Scientist: This site mixes small, greasy side chains on a helix with a histidine and exposed arginines. How does an antibody satisfy both a nonpolar surface and positive charge? The target is an RNA-binding protein from Sphingomonadales, possibly one domain of it.

Target sequence: MASPGAAGSIRLDKLLWYLRFARSRSLAQALIAAGHIRLDGRRVTRASCAVHAGQTLVLPVGERIEVLRLLSLPGRRGPASEAQAHYLRLGPEAPSPPSAAISGEGKAVSRDASDEPME

Starting antibody Fv: VH: EVQLVQSGAEVKKPGSSVKVSCKASGGTFSLSSFSWVRQAPGQGLEWMGGINLILGTTNYAQKFQGRVTITADESTSTAYMELSSLRSEDTAVYYCARQNFDVNLPEQHLPSWGQGTLVTVSS VL: NFMLTQPHSVSESPGKTVTISCTRSSGDIDYDFVYWYQQRPGSAPTTVIYRDTERPSGVPDRFSGSIDSSSNSASLTISGLKTEDEADYYCQSTDFFRGSWVFGGGTKLTVL

A model of the two together, with the target as the first chain:
């Protein structure tokens, strides 16, 4: 069940589908269950996890790991340009919250060449 | 229930290739991640690479980059690992392991292991 | 990549408790899930703990997994030790950024 009508929240699986990080809701749910998502530095595996604007999302997109700051929440699955307006790509390093003693925002982390993902 | 059945043992000459199959039953195949792990006699478990059908990506351990190819065939529910340019130190038992991330089948999220395939490389 | 370090061997008497450690060399142990596998001689590995602490159906409740962030380690604890528990035990985690598995070196458990 999605978070009840609190202003500014959306289910994680719906968010991924609306932002076009998954081509279907069931793929979004599997991506989450597989442990591929970090929200504010914590791994999350529940598809119904509530997400708010301002949070940082870390996930695989294609062959890269992306670090995103959510600027606003989408209300529908629209065109790619509409989806992209809802978030800001952060730098190349992923956040490492509790254990890094570095609080707050991390940099995006690029996938390295040790494993060459191929579709 | 999830089950993985691997192809049978093989004896190979140095310089040749081997292709091991891993047939999966149970769960939605396209929601799977497969890993290939080998174990030389008296040694520990060594990850070779894997294929993530959810992401559509394949990853290889650096040691095997260029010699290993991992593929999957949805129509037969089978994952494959091919290792080329075999040497005697490639003699090992080769395992597949599968995780199936269908949210309606949470018990399948754990890695399930195939029975293993012995590959012997000898002159 | 990071490494996972396990003791090479442990031994204990039947009925007692043994703990096998799995220490991560860099990055946080709790960043990715830890899995534990039991392997008896001549057999394929089987999963005894997944996602840090979860027991598969059929695994006795005397097997437990835990995470200790202060030592950056995971542990497998087997209480009420039985002779049938004699096996090799491996921890495994995932390098999130490389999409690769990392195994510990394995621990041979002897039940005397």
């Amino acid at each position: 069940m999605a978070s009840p009508g609190a202003a500014g929240s959306i289910r994680l699986d719906k968010l991924l589908w609306y932002l076009r990080f998954a081509r279907s809701r069931s793929l979004a749910q599997a991506l989450i269950a597989a442990g591929h998502i970090r929200l504010d530095g914590r791994r999350v595996t529940r598809a119904s996890c509530a997400v708010h604007a301002g949070q940082t999302l870390v996930l695989p997109v294609g062959e890269r790991i992306e670090v995103l700051r959510l600027l606003s929440l989408p209300g529908r699955r629209g065109p790619a340009s509409e989806a992209q307006a809802h978030y800001l790509r952060l730098g190349p390093e992923a956040p490492s919250p509790p254990s890094a003693a570095i609080s707050g925002e991390g940099k995006a982390v690029s996938r390295d060449a040790s494993d060459e993902p191929m579709e | 229930e999830v089950q993985l059945v691997q192809s049978g043992a093989e004896v190979k000459k140095p310089g040749s290739s081997v292709k091991v199959s891993c047939k999966a039953s149970g769960g939605t195949f396209s929601l799977s991640s497969f890993s290939w792990v080998r174990q030389a006699p008296g040694q520990g478990l060594e990850w070779m690479g894997g294929i993530n059908l959810i992401l559509g990506t394949t990853n290889y351990a650096q040691k095997f980059q260029g010699r290993v190819t991992i593929t999957a065939d949805e129509s037969t529910s089978t994952a494959y690992m091919e290792l080329s340019s075999l040497r005697s130190e490639d003699t090992a038992v080769y395992y597949c392991a599968r995780q199936n991330f269908d949210v309606n089948l949470p018990e399948q999220h754990l890695p399930s292991w195939g029975q293993g395939t012995l590959v012997t490389v000898s002159s | 990549n990071f490494m996972l370090t396990q003791p090479h061997s442990v031994s204990e008497s039947p009925g007692k408790t043994v703990t096998i450690s799995c220490t991560r060399s860099s990055g946080d142990i709790d960043y990715d899930f830890v899995y534990w596998y039991q392997q008896r001689p001549g057999s394929a590995p089987t999963t005894v703990i997944y996602r840090d602490t979860e027991r598969p159906s059929g695994v006795p409740d005397r097997f437990s997994g835990s995470i200790d962030s202060s030592s950056n380690s995971a542990s497998l604890t087997i209480s009420g030790l039985k002779t049938e528990d004699e096996a090799d035990y491996y921890c495994q985690s995932t390098d999130f950024f490389r999409g690769s598995w990392v195994f510990g070196g394995g621990t041979k458990l002897t039940v005397l």

Colleague: Every structure and outcome here is computed, and none is confirmed by experiment. Numbering runs sequentially along each chain, without an antibody scheme. Each round is compared with the best design so far, the reference.

Scientist: What does heavy-chain F to R at position 101 do?

Colleague: This CDR-H3 phenylalanine rests on the target's helical A30, A33 and A34. Predicted affinity falls sharply. No reliable pose emerges, but alanines offer nothing to offset a charge, which probably makes arginine a poor fit.

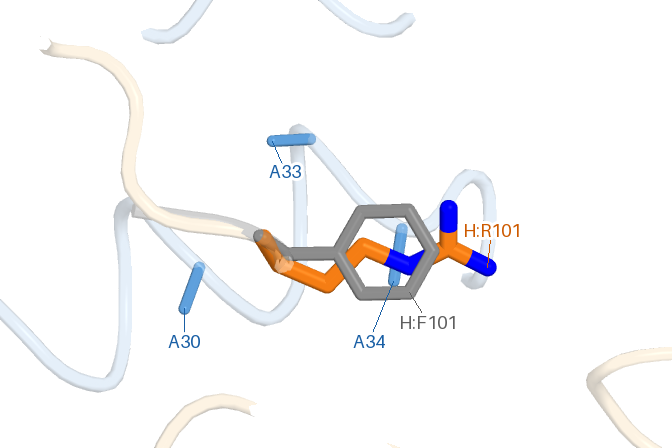
Heavy-chain F to R at position 101 is overlaid on the earlier pose, with the old side chain gray, the new one orange, and target A30, A33 and A34 blue. Dashes in these pictures mark polar contacts in a single prediction; the text counts only contacts that most of the models share.

Scientist: And light-chain D to W at position 32?

Colleague: That CDR-L1 aspartate forms a salt bridge with target R38. The variant greatly underperforms in silico. Its placement is uncertain, though losing the charge pair is a plausible cause.

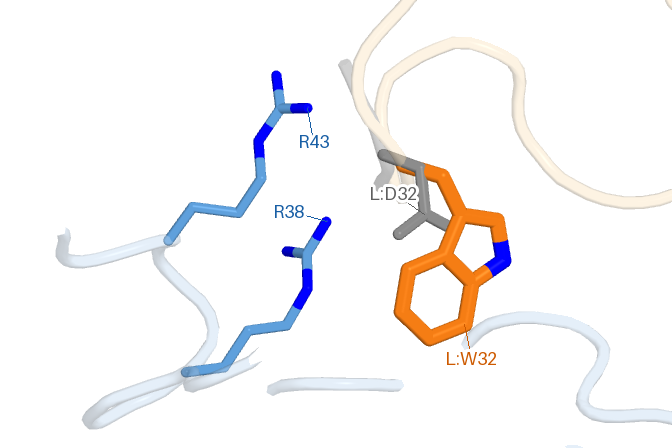
Light-chain D to W at position 32 is shown with target R38 and R43.

Scientist: What about two heavy-chain mutations, G to D at position 56 and F to Y at position 101?

Colleague: The CDR-H2 glycine has no stable contact, while the phenylalanine covers the alanine patch. Predicted affinity decreases, so the start remains the reference. In a shifted pose, tyrosine covers the same alanines and aspartate finds no steady partner. Either the added hydroxyl or the loss of glycine's flexibility could be responsible.

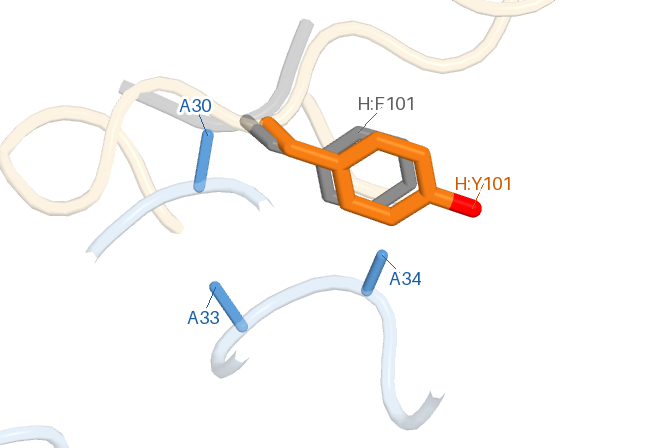
Heavy-chain F to Y at position 101 is shown with target A30, A33 and A34.

Scientist: Suppose heavy-chain L to I at position 55 comes with light-chain Y to F at position 31.

Colleague: The CDR-H2 leucine touches target L31, H36 and P60. The CDR-L1 tyrosine lies against target R38 and makes a backbone hydrogen bond to it. The pair outperforms in silico and becomes the reference. The pose moves, isoleucine rests on P60, and phenylalanine keeps both R38 interactions. These contacts don't explain the gain, and neither mutation can take sole credit.

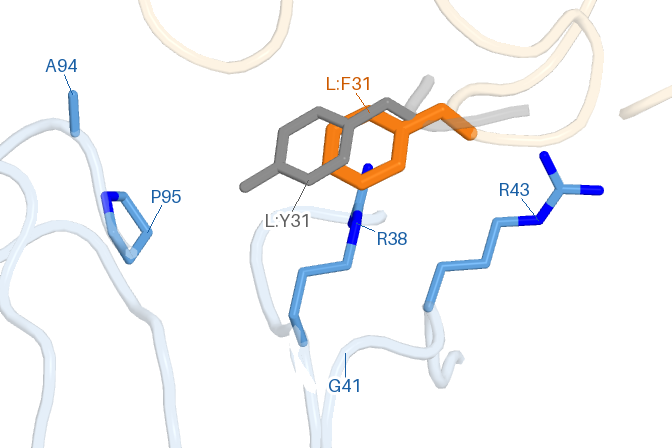
Light-chain Y to F at position 31 appears near target R38, G41 and R43.

Scientist: How about light-chain F to Y at position 31 with F to L at position 33?

Colleague: The first ring engages target R38, and the second, also in CDR-L1, lies against target R43 and T45. Predicted affinity falls, so neither mutation is kept. Tyrosine retains only the backbone bond to R38, and leucine reaches only R43. Reduced packing at either position may account for it.

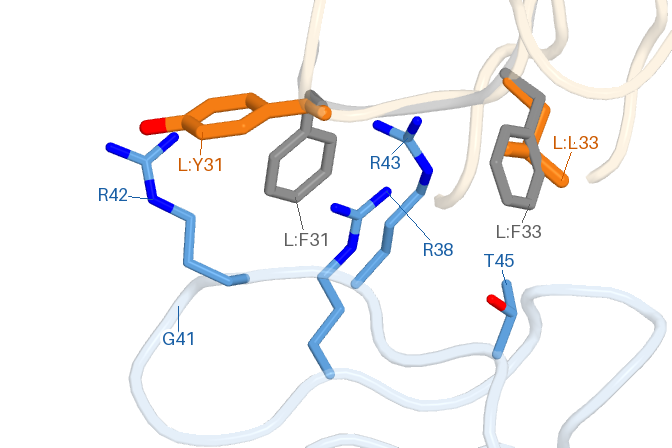
Light-chain F to Y at position 31 and F to L at position 33 appear with target R38, R43 and T45.

Scientist: What happens with heavy-chain I to F at position 54?

Colleague: This CDR-H2 isoleucine sits on target A30 and L31. The mutation is predicted to diminish binding. The ring additionally reaches target A34 and H36, but the binder shifts and heavy-chain N52 loses its hydrogen bond to H36. The extra bulk may displace a more valuable interaction.

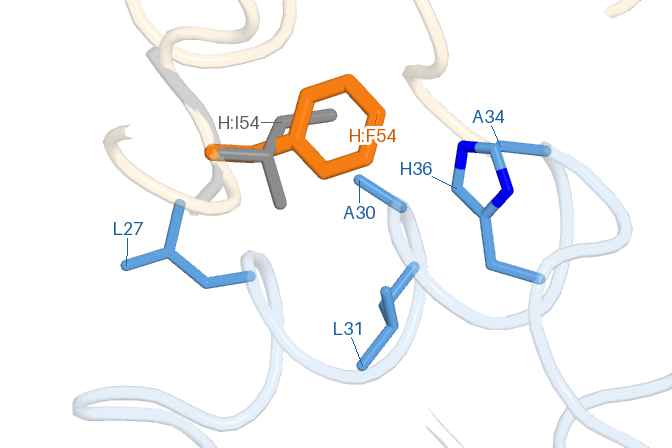
Heavy-chain I to F at position 54 is shown with target A30, L31, A34 and H36.

Scientist: And light-chain G to R at position 99?

Colleague: That CDR-L3 glycine makes no lasting contact. Predicted affinity rises, and the mutation joins the reference. Arginine hydrogen-bonds to the target backbone at G62 and R64. As the pose adjusts, heavy-chain T57 meets target G62 and light-chain R51 bonds to target T45. These contacts may contribute, or replacing flexible glycine may simply steady the loop.

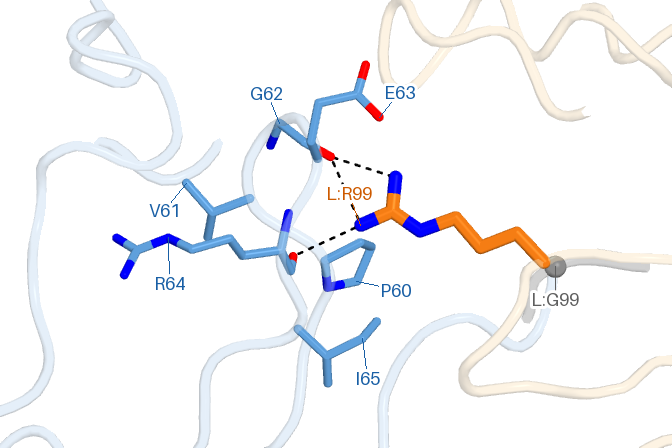
Light-chain G to R at position 99 is shown beside target P60 through I65.

Scientist: What about light-chain F to D at position 33?

Colleague: The ring lies against target R43 and T45. Predicted affinity is about level, and the reference stays. Aspartate forms a salt bridge with R43, while light-chain R51 loses its bond to T45. Charge pairing seems to compensate for the lost contacts.

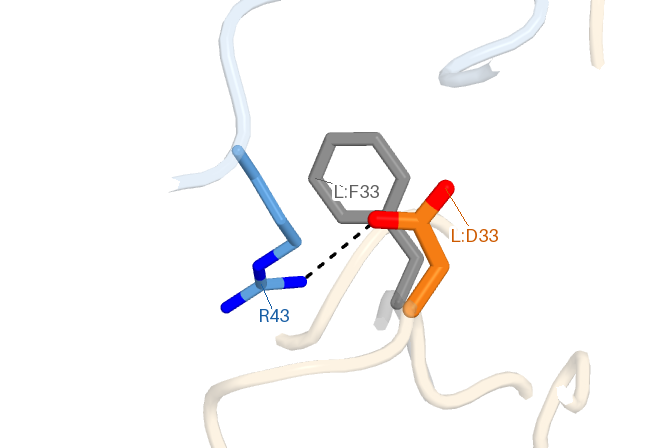
Light-chain F to D at position 33 appears with target R43.

Scientist: And light-chain F to Y at position 33 together with F to R at position 97?

Colleague: The first again starts on target R43 and T45, and the second, in CDR-L3, touches target I65. This pair underperforms in silico and is dropped. Tyrosine keeps its packing and adds a hydrogen bond to T45. Arginine leaves I65 for a salt bridge with target E93 and contacts with A94 and E105. Giving up the nonpolar contact may outweigh those additions, though the mutations aren't separated.

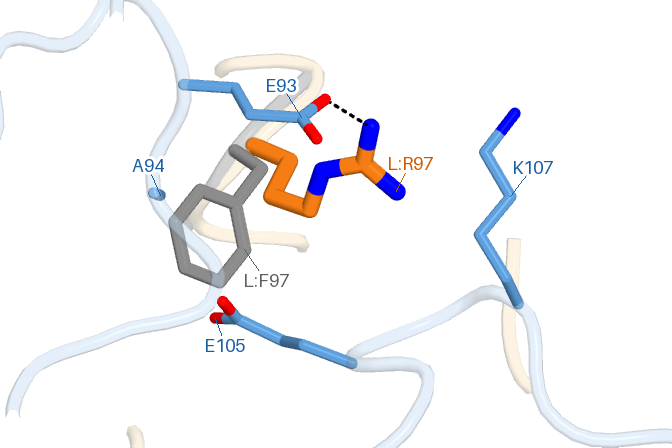
Light-chain F to R at position 97 is shown with target E93, A94 and E105.

Scientist: What does light-chain R to V at position 99 do?

Colleague: Arginine bonds to the backbone of target G62 and R64. Predicted affinity hardly changes, so arginine stays. Valine only grazes target H36, and the heavy chain loses contacts with target L31 and G62. This suggests the earlier gain owes more to replacing glycine than to arginine's hydrogen bonds.

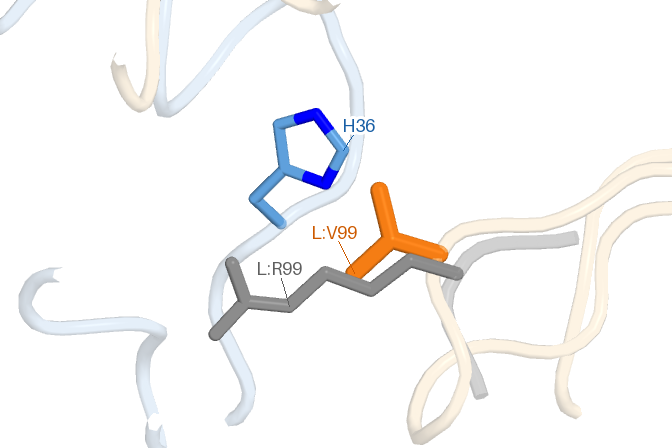
Light-chain R to V at position 99 appears near target H36.

Scientist: How about light-chain D to S at position 32?

Colleague: Aspartate pairs with target R38 and now also makes a backbone hydrogen bond to target R43. Predicted affinity decreases steeply. Serine preserves the backbone bond but loses the salt bridge. Since small serine and bulky tryptophan both fare badly, the negative charge is probably what matters.

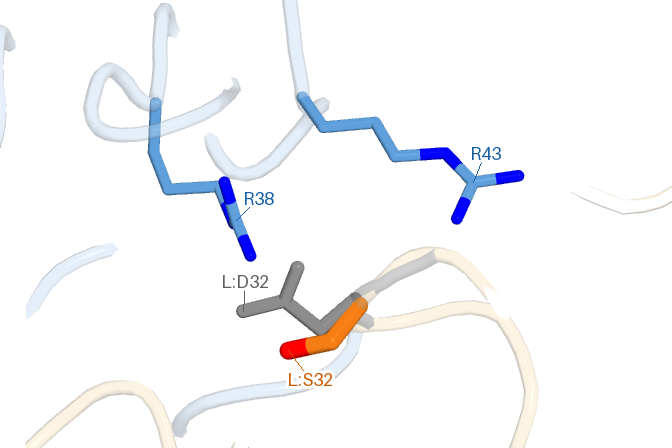
Light-chain D to S at position 32 is shown with target R38 and R43.

Scientist: And light-chain F to Q at position 31?

Colleague: Phenylalanine has its packing and backbone bond with target R38. The variant roughly matches the reference in silico and isn't adopted. Glutamine instead touches target R42 and bonds to the backbone of R43, apparently an even exchange.

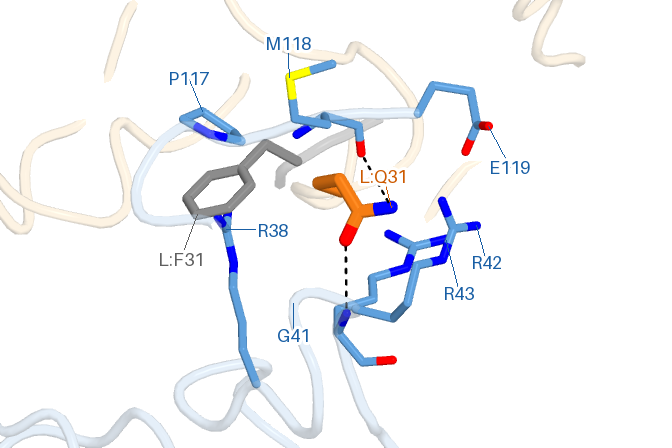
Light-chain F to Q at position 31 appears with target R38, R42 and R43.

Scientist: What about heavy-chain N to D at position 52?

Colleague: This CDR-H2 asparagine hydrogen-bonds to target H36. The mutation is predicted to boost binding and is carried forward. Aspartate keeps that bond, although contacts elsewhere with target L31 and G62 and a hydrogen bond to T45 disappear. A carboxylate may be a stronger partner for histidine, particularly on an arginine-rich surface.

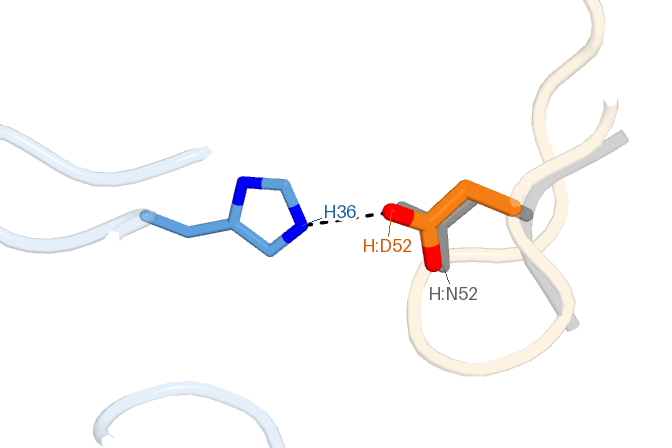
Heavy-chain N to D at position 52 is shown with target H36.

Scientist: And on the other chain, light-chain D to S at position 52?

Colleague: That CDR-L2 aspartate forms a salt bridge with target R43. Predicted affinity holds about steady, leaving the reference unchanged. Serine has no regular partner, but light-chain D30 now pairs with R43, which may cover the loss.

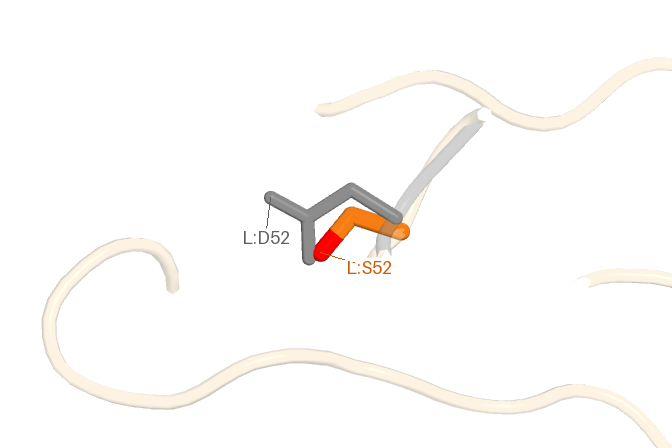
Light-chain D to S at position 52 is shown with no target residue close enough to draw.

Scientist: What happens with light-chain D to E at position 30 plus F to Q at position 96?

Colleague: The CDR-L1 aspartate makes a backbone hydrogen bond to target R43, and the CDR-L3 phenylalanine nestles among target H36, R38, V58 and I65. Predicted affinity falls. Glutamate has no stable contact, and glutamine trades the ring's packing for a hydrogen bond to R38. Losing that nonpolar fit is a likely cost, but either mutation could contribute.

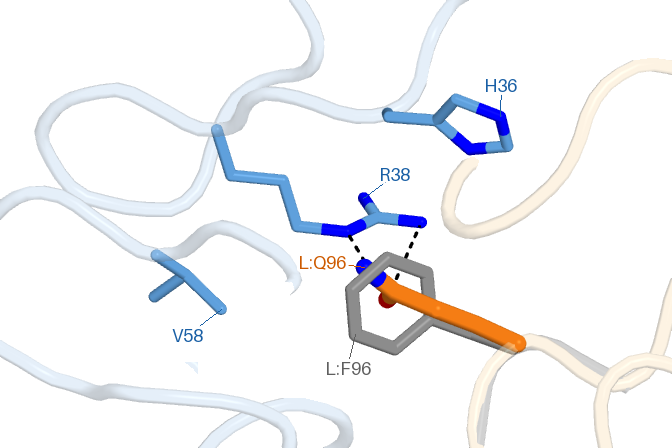
Light-chain F to Q at position 96 appears with target H36, R38 and V58.

Scientist: Which design comes out best overall?

Colleague: The one combining heavy-chain N to D at position 52 and L to I at position 55 with light-chain Y to F at position 31 and G to R at position 99. It far outperforms the start in silico, with a confidently predicted interface.

Its sequence: VH: EVQLVQSGAEVKKPGSSVKVSCKASGGTFSLSSFSWVRQAPGQGLEWMGGIDLIIGTTNYAQKFQGRVTITADESTSTAYMELSSLRSEDTAVYYCARQNFDVNLPEQHLPSWGQGTLVTVSS VL: NFMLTQPHSVSESPGKTVTISCTRSSGDIDFDFVYWYQQRPGSAPTTVIYRDTERPSGVPDRFSGSIDSSSNSASLTISGLKTEDEADYYCQSTDFFRRSWVFGGGTKLTVL

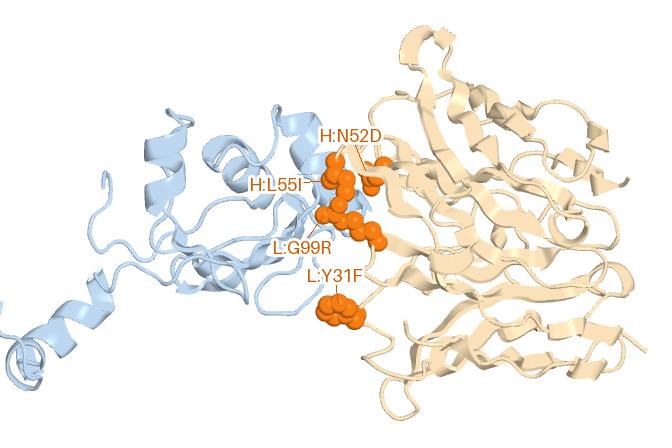
The whole final complex shows the target in pale blue and the binder in pale orange, with side chains that differ from the start as orange spheres.

Scientist: So what does this target want from a binder?

Colleague: The predictions most strongly favor aspartate at light-chain 32, facing target R38, and phenylalanine at heavy-chain 101, over the target's alanine patch. They also favor aspartate at heavy-chain 52 for target H36, with aliphatic side chains at heavy-chain 54 and 55. Light-chain F96 and F97 look worth keeping against the target's nonpolar strand residues, though that evidence, like that for heavy-chain 55, comes from paired mutations.

Light-chain 99 does about equally well with arginine or valine in place of glycine, and light-chain 31, 33 and 52 each tolerate a polar substitute when other contacts compensate. The predictions argue against removing R38's acidic partner, placing positive charge on the alanines, or putting a bulky ring at heavy-chain 54.